The starting design is an 86-residue minibinder that lays its third helix across the strands and loops of its target, a DUF2513 domain-containing protein from an unclassified Mesorhizobium. Nothing here is measured: structures and binding outcomes alike are computed predictions.

Target: MSRSNLEIQDQLRGALMAKLLEGGVIRQNLSSEDFEQPFEAEFHGMNSFDSLFMDMLIWLQQEGFIRHEGFHTGSNGEACVTLCSPTATAMKQLDEKVPGPGPVTVREIVTTSSGPSYESYGRLGAFFGGLIGGYQGSVG

Starting design: STEEEVVEVVLAGIGYARVAEIMKAAGKTHLTPGEWSFFGMQASKNSKKYKFSREQTKKLVEVIINAESVEQFNEELNKTVEELLQ

Here is the predicted structure of the unmutated complex.
Amino acid sequence: MSRSNLEIQDQLRGALMAKLLEGGVIRQNLSSEDFEQPFEAEFHGMNSFDSLFMDMLIWLQQEGFIRHEGFHTGSNGEACVTLCSPTATAMKQLDEKVPGPGPVTVREIVTTSSGPSYESYGRLGAFFGGLIGGYQGSVG
Amino acid sequence: STEEEVVEVVLAGIGYARVAEIMKAAGKTHLTPGEWSFFGMQASKNSKKYKFSREQTKKLVEVIINAESVEQFNEELNKTVEELLQ
Repeated sequence: MSRSNLEIQDQLRGALMAKLLEGGVIRQNLSSEDFEQPFEAEFHGMNSFDSLFMDMLIWLQQEGFIRHEGFHTGSNGEACVTLCSPTATAMKQLDEKVPGPGPVTVREIVTTSSGPSYESYGRLGAFFGGLIGGYQGSVG
Repeated sequence: STEEEVVEVVLAGIGYARVAEIMKAAGKTHLTPGEWSFFGMQASKNSKKYKFSREQTKKLVEVIINAESVEQFNEELNKTVEELLQ
């Protein structure tokens, strides 16, 4: 069963934020190649996933959740972001509950030692997707 | 040395912000921290992909040390990788 575009976006947003929040203030380089495998069934070429990866990181930056020192294209055509880290606004969310069953916090999803499932990343991505978008829709 | 410090980052495959710090300490400020860290990441990925030795990885690091721009780095990195694979 294939995922919808919105499910994919929630899962990617969550996976990115989990990776960055796990590092805390430590700046990280991220490559689309490191995130693409769970989505291979939905993307048959690097270019379409590379575009989504870039758009998601641009969105996270514009909404104030991450900082970075630039985007570059790697030697295989992959998208890269350099020296990326979460902002204070994103870090403040660590003790907030995410949508769904149970009292699961952002911190709990990020710090699970065995690695959370992509369902958990989807919940995390929906959480970050809802922080700003609801305000824009209501003032609309 | 500068080269040896960068080689260690590239072999470790983590902490690419340190490449920028090393290059700044060596007086190389013509590129941004993001650009220096990107070079470290690209060298590391190629070294791991092709299982290059330390000596071969040093040749990738020479491309970092001598970089003048992102475009020039990408061209020289690809050229150096191709030469190492011959």

Along helix 3, binder Phe38 rests on target His72, Thr73, Gly74, Cys80 and Thr82, while binder Met41 covers target Asn29 and Cys80. Binder Ser37 and Gln42 hydrogen-bond to target Asn29 and Ser75, respectively, and binder Lys45 pairs with target Glu33 and Glu78. From helix 2, binder Tyr16 leans on target Asn29. Each trial makes swaps in the template, the best binder so far, and is compared with it.

## Trial 1: Gln42, Lys45 and Asn46

For predicted binding, are Q42L, K45H and N46Y together an upgrade or a downgrade? A large downgrade.

Binder Gln42 hydrogen-bonds to the backbone of target Ser75, which a leucine side chain cannot do. Histidine, mostly uncharged, is also a poor stand-in for lysine in salt bridges. Either loss could explain why the variant has no reliable modelled position.

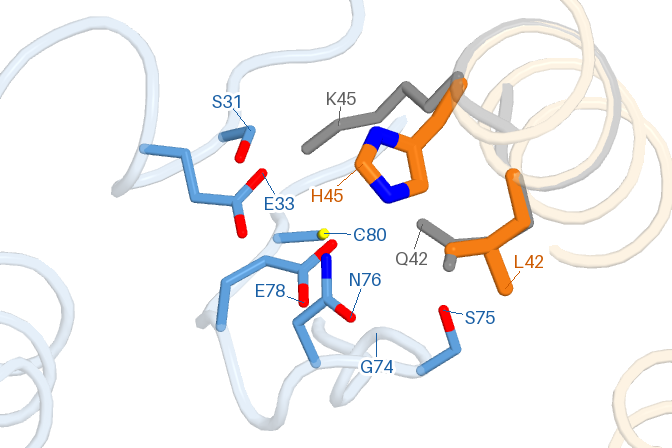
K45H and Q42L are overlaid on the template's pose, with old side chains gray, new ones orange and target residues, including Glu33, Ser75 and Glu78, blue. These views use one predicted model apiece and draw its polar contacts as dashes; the discussion ignores those that don't recur across predictions.

## Trial 2: Lys45

True or false: relative to the template, K45R is predicted to favor binding? False; it comes out about the same, and lysine stays.

Binder Lys45 reaches target Ser31, Glu33 and Glu78, whereas arginine pairs with target Glu33 and Asp34. Binder Gln42 meanwhile shifts its hydrogen bond from target Ser75 to Glu78. This acidic patch seems to accept either positive side chain.

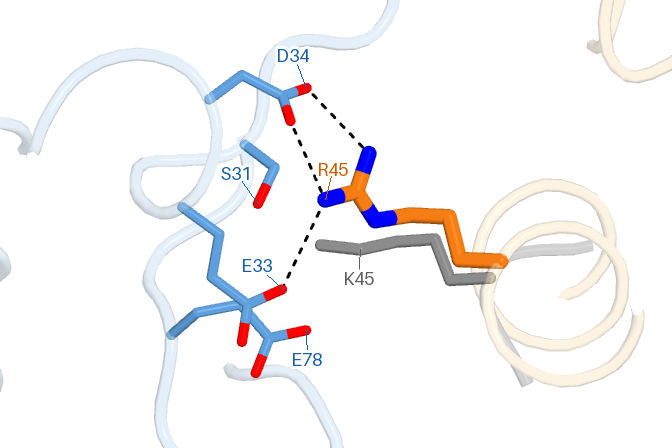
K45R appears with target Ser31, Glu33, Asp34 and Glu78.

## Trial 3: Ala17, Gly34 and Glu35

Would A17E, G34S and E35D tighten or loosen the modelled grip? Loosen it greatly.

All three binder positions only graze the target, with Gly34 close to target Glu69, His72, Thr82 and Leu83. Larger residues at 17 and 34 may lack room, but the variant's placement is too uncertain to tell.

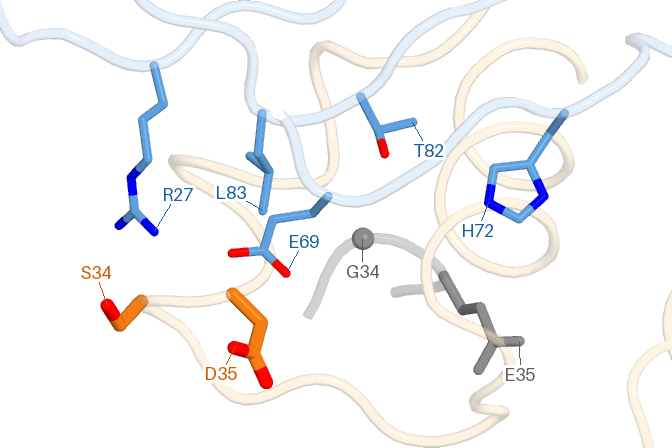
G34S and E35D are laid onto the template's pose near target Glu69, His72 and Thr82.

## Trial 4: Met41

Is the effect of M41K on computed affinity enhancing, neutral or detrimental? Strongly detrimental.

Binder Met41 lies against target Asn29 and Cys80, and with lysine no dependable complex emerges. The two side chains are similar in length, so the likely cost is burying a charge.

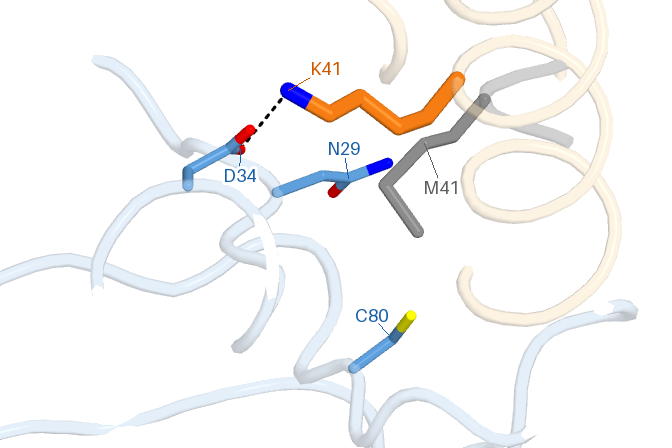
M41K is shown beside target Asn29, Asp34 and Cys80.

## Trial 5: Val81

Is V81I an upgrade or a downgrade for predicted binding? An upgrade, and it enters the template.

Neither valine nor isoleucine at this helix 5 position keeps contact with the target, though binder Met41 now also meets target Ser31. The extra carbon may adjust the binder's internal packing, but the contacts do not establish a cause.

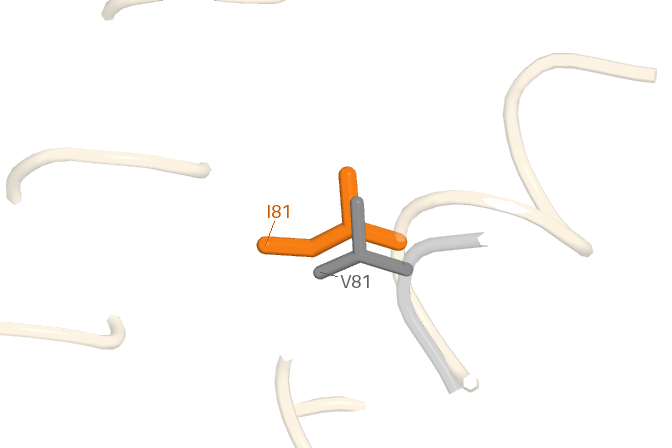
V81I is shown with no target residue near enough to draw.

## Trial 6: Phe38, Met41 and Lys49

True or false: F38Y, M41Y and K49L together would favor binding? False; they are predicted to disfavor it heavily.

Binder Phe38 and Met41 both press against target Cys80, while binder Lys49 only skims target Asn76. The variant cannot be placed reliably, perhaps because the tyrosines bring hydroxyl groups into closely packed spots.

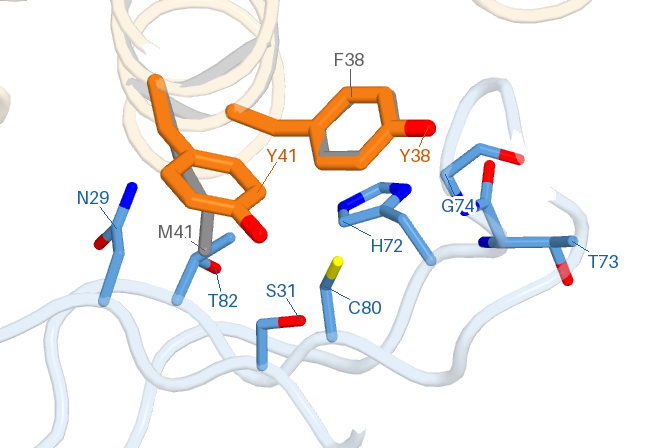
M41Y and F38Y are overlaid on the template's pose by target Asn29, His72 and Cys80.

## Trial 7: His30 and Met41

Would H30E with M41W tighten or loosen the predicted grip? Loosen it, so the template stands.

Binder Trp41 keeps methionine's partners and adds target Thr82, while position 30 has no lasting contact. Binder Ala17 and Asn74 gain contacts, but binder Tyr16, Phe38 and Gln42 lose their packing against target Asn29, Thr73 and Gly74, respectively. The large ring may be unsettling its neighbors.

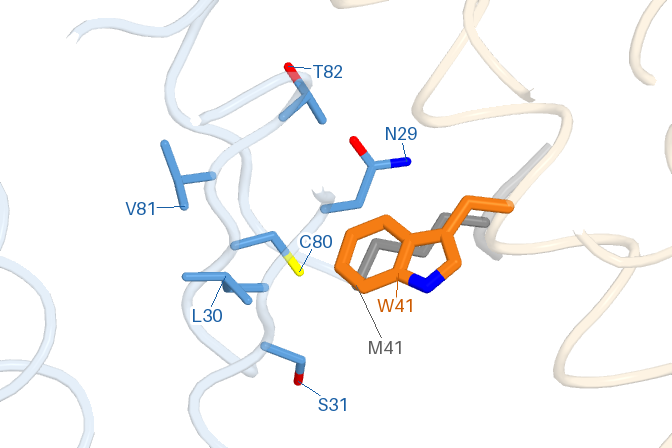
M41W appears among target Asn29, Leu30, Ser31, Cys80 and Thr82.

## Trial 8: Phe38, Met41 and Asn46

Are F38L, M41W and N46K together enhancing, neutral or detrimental to predicted affinity? Enhancing, and all three join the template.

Binder Leu38 sits on target His72, Cys80 and Thr82, and binder Trp41 covers target Asn29, Leu30, Ser31 and Cys80. The hydrogen bond from position 46 moves from target Ser75 to Asn76. Binder Glu35 gains target His72, and binder Asn74 gains target Thr73 and Ser75, though binder Tyr16, Gln42 and Lys45 give up some contact. Since tryptophan fares worse beside Phe38, the smaller leucine may make room for it, but no swap is isolated.

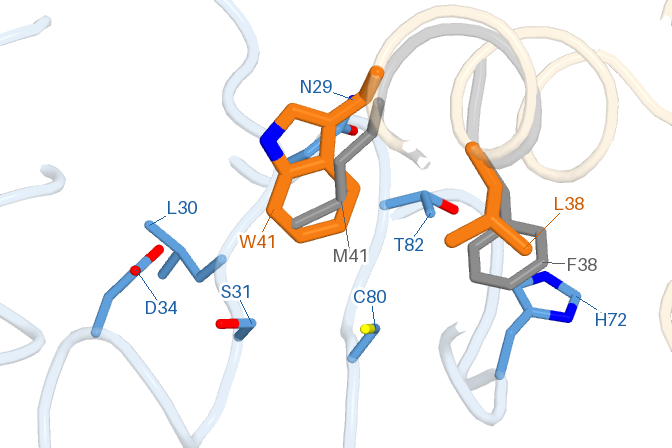
F38L and M41W are shown against target Asn29, Ser31, His72, Cys80 and Thr82.

## Trial 9: Glu35, Leu38 and Asn74

For modelled binding, do E35L, L38A and N74L make an upgrade or a downgrade? A steep downgrade.

No trustworthy pose results. Alanine is probably too short to fill binder Leu38's place on target His72, Cys80 and Thr82, and leucine cannot reproduce binder Asn74's hydrogen bond to the backbone of target Thr73.

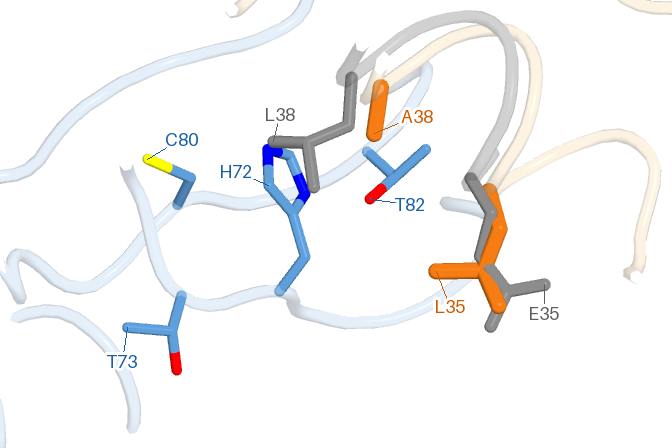
L38A and E35L appear with target His72, Thr73, Cys80 and Thr82.

## Trial 10: Leu38, Trp41 and Gln42

True or false: L38I, W41N and Q42N would favor binding? False; predicted binding falls sharply.

Asparagine offers much less surface than binder Trp41 and less reach than binder Gln42, which hydrogen-bonds to target Ser75. Isoleucine branches closer to the backbone than leucine. With the variant's position unresolved, any of these could matter.

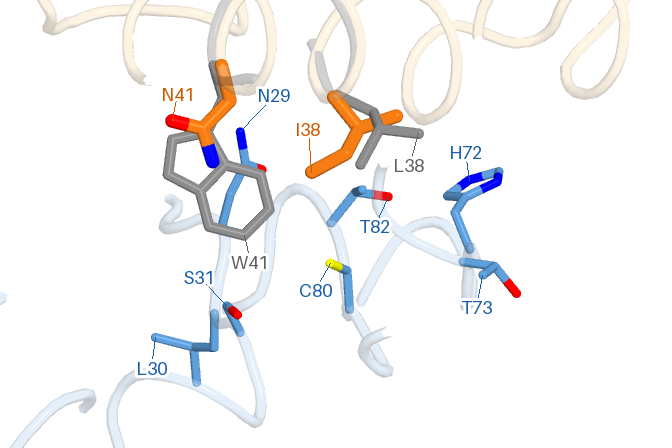
L38I and W41N are shown near target Asn29, Ser31, His72 and Cys80.

## Trial 11: Gln42

Would Q42W tighten or loosen the computed grip? Loosen it severely.

Binder Gln42 hydrogen-bonds to both the backbone and side chain of target Ser75, whereas the variant finds no convincing fit. A rigid, bulky ring probably cannot replace a slender amide that both donates and accepts hydrogen bonds.

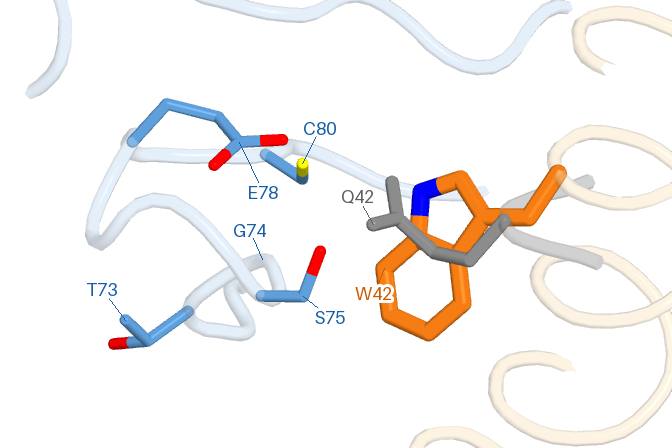
Q42W appears beside target Gly74, Ser75 and Glu78.

## Trial 12: Tyr16 and Pro33

Is Y16H with P33W enhancing, neutral or detrimental to expected affinity? Highly detrimental.

Before and after, binder position 16 just brushes target Asn29, as binder position 33 does target Leu83. Binder Lys45 even gains a salt bridge to target Asp34, so the contacts do not explain the drop.

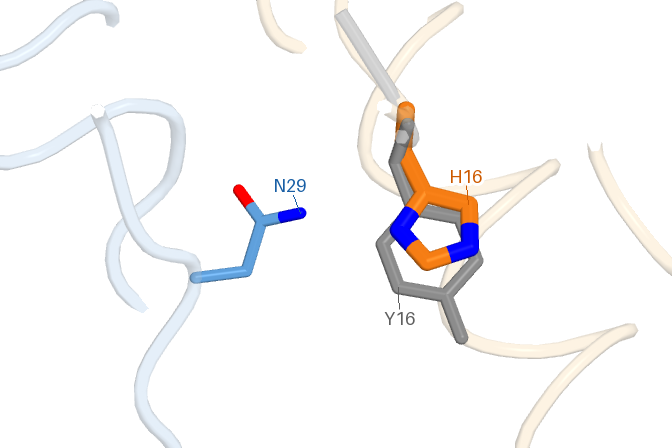
Y16H is shown next to target Asn29.

## Trial 13: Gly34, Trp41 and Asn74

Are G34H, W41Y and N74L an upgrade or a downgrade for predicted binding? A major downgrade.

The variant lacks a dependable pose. Histidine may crowd target His72 and Thr82, tyrosine may cover the patch around target Cys80 less well, and leucine removes the amide that bonds to target Thr73.

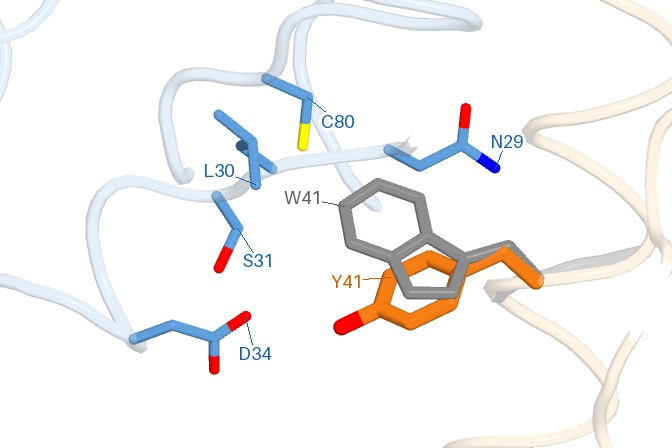
W41Y is laid onto the template's pose by target Asn29, Leu30, Ser31 and Cys80.

## Trial 14: Gln42, Asn74 and Leu77

True or false: Q42L, N74S and L77M would favor binding? False; they are expected to disfavor it strongly.

All three binder positions face target Ser75, and the variant has no clear placement. Losing the Gln42 and Asn74 amides plausibly undoes the hydrogen bonding along this stretch of target backbone.

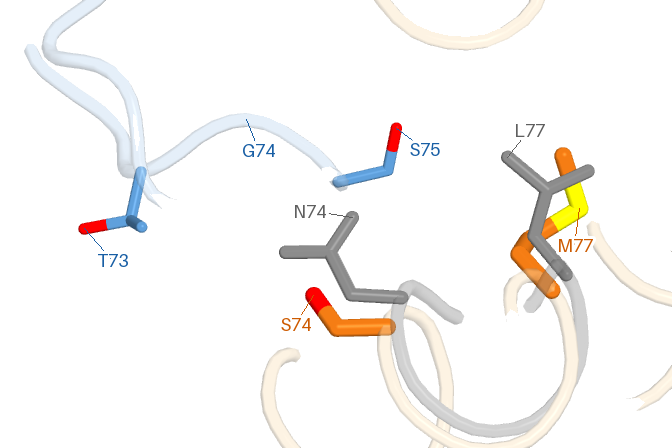
N74S and L77M are overlaid on the template's pose near target Thr73, Gly74 and Ser75.

## Trial 15: Leu77

Would L77E tighten or loosen the modelled grip? Loosen it greatly.

Binder Leu77 makes only glancing contact with target Ser75, yet glutamate leaves the whole complex uncertain. Lost contact explains little, so the charge may instead disturb the binder's own helix packing.

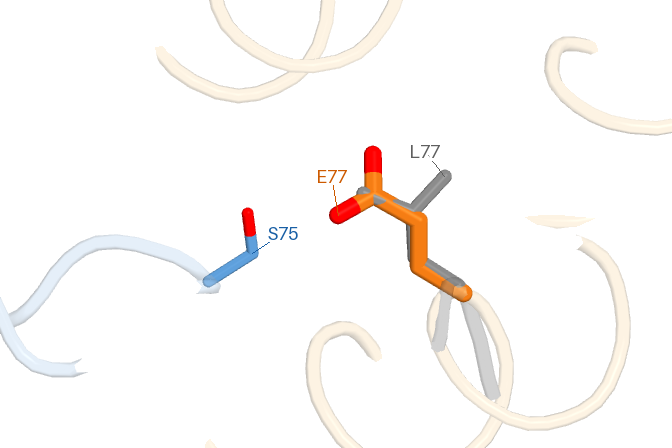
L77E is laid onto the template's pose beside target Ser75.

## Trial 16: Ala17 and Gly34

Is A17Y with G34V enhancing, neutral or detrimental to computed affinity? Severely detrimental.

Binder Ala17 nestles against target Leu83, which binder Gly34 also approaches. Enlarging both may hold the helices off the target, although there is no reliable structure to confirm it.

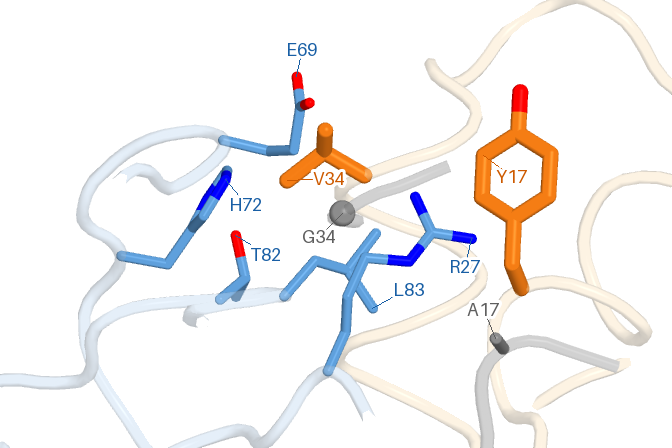
G34V and A17Y appear with target Arg27, His72, Thr82 and Leu83.

## Trial 17: His30 and Glu68

For predicted binding, is H30E with E68D an upgrade or a downgrade? An upgrade, and both swaps enter the template.

Both lie in binder loops with no persistent target contact before or after, so the interface offers no explanation. H30E also appears in the losing pair of trial 7, and neither swap can be credited alone.

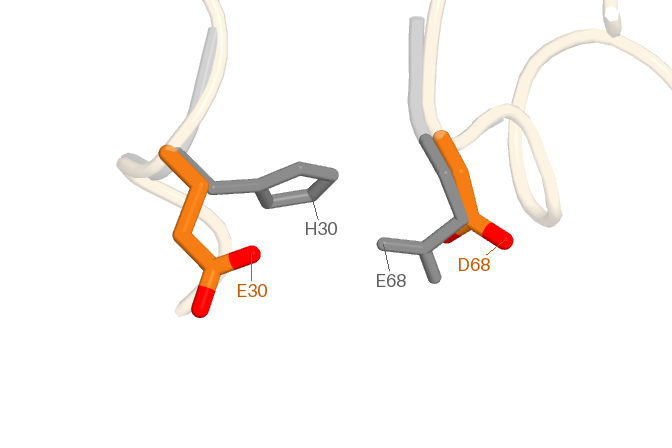
H30E and E68D are shown with no target residue within drawing range.

## Trial 18: Gly34 and Trp41

True or false: G34N with W41T would favor binding? False; predicted binding is far poorer.

The variant cannot be positioned with confidence. Threonine is probably too small to span target Asn29, Leu30, Ser31 and Cys80 as binder Trp41 does, and asparagine may not fit where glycine sits.

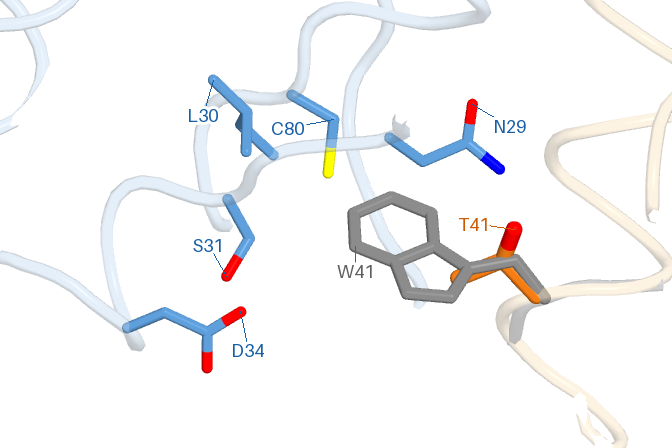
W41T is overlaid on the template's pose by target Asn29, Leu30, Ser31 and Cys80.

## Which design comes out best?

The template from trial 17 does, carrying H30E, F38L, M41W, N46K, E68D and V81I. It is predicted to bind far better than the starting design, with a confidently modelled interface.

Final design: STEEEVVEVVLAGIGYARVAEIMKAAGKTELTPGEWSLFGWQASKKSKKYKFSREQTKKLVEVIINADSVEQFNEELNKTIEELLQ

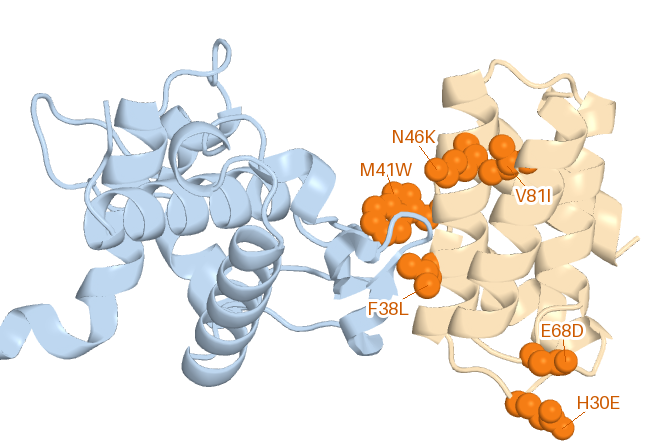
The final complex shows the target in pale blue and the binder in pale orange, with side chains changed from the start as orange spheres.

## What does this target want from a binder?

The predictions favor a hydrophobic center on helix 3, with binder Leu38 and Trp41 meeting over target Cys80. Phenylalanine with methionine also serves, so the two positions seem best chosen as a pair. At the edge, binder Ala17 and Ser37 rest on target Leu83, and binder Glu35 on target His72.

Around that center, they favor polar side chains. Binder Ser37 hydrogen-bonds to target Asn29, and binder Lys46 to target Asn76. The amides of binder Gln42, Asn74 and Asn78 engage the target backbone from Thr73 to Ser75. Binder position 45 faces acidic residues and takes lysine or arginine about equally well.

Single swaps argue most clearly against lysine at binder position 41, tryptophan at 42 and glutamate at 77. Combined swaps suggest, less firmly, avoiding tyrosine or small polar residues at 41, alanine, isoleucine or tyrosine at 38, and replacements for Gln42 or Asn74. With the same caution, the predictions favor keeping binder Ala17 and Gly34 small.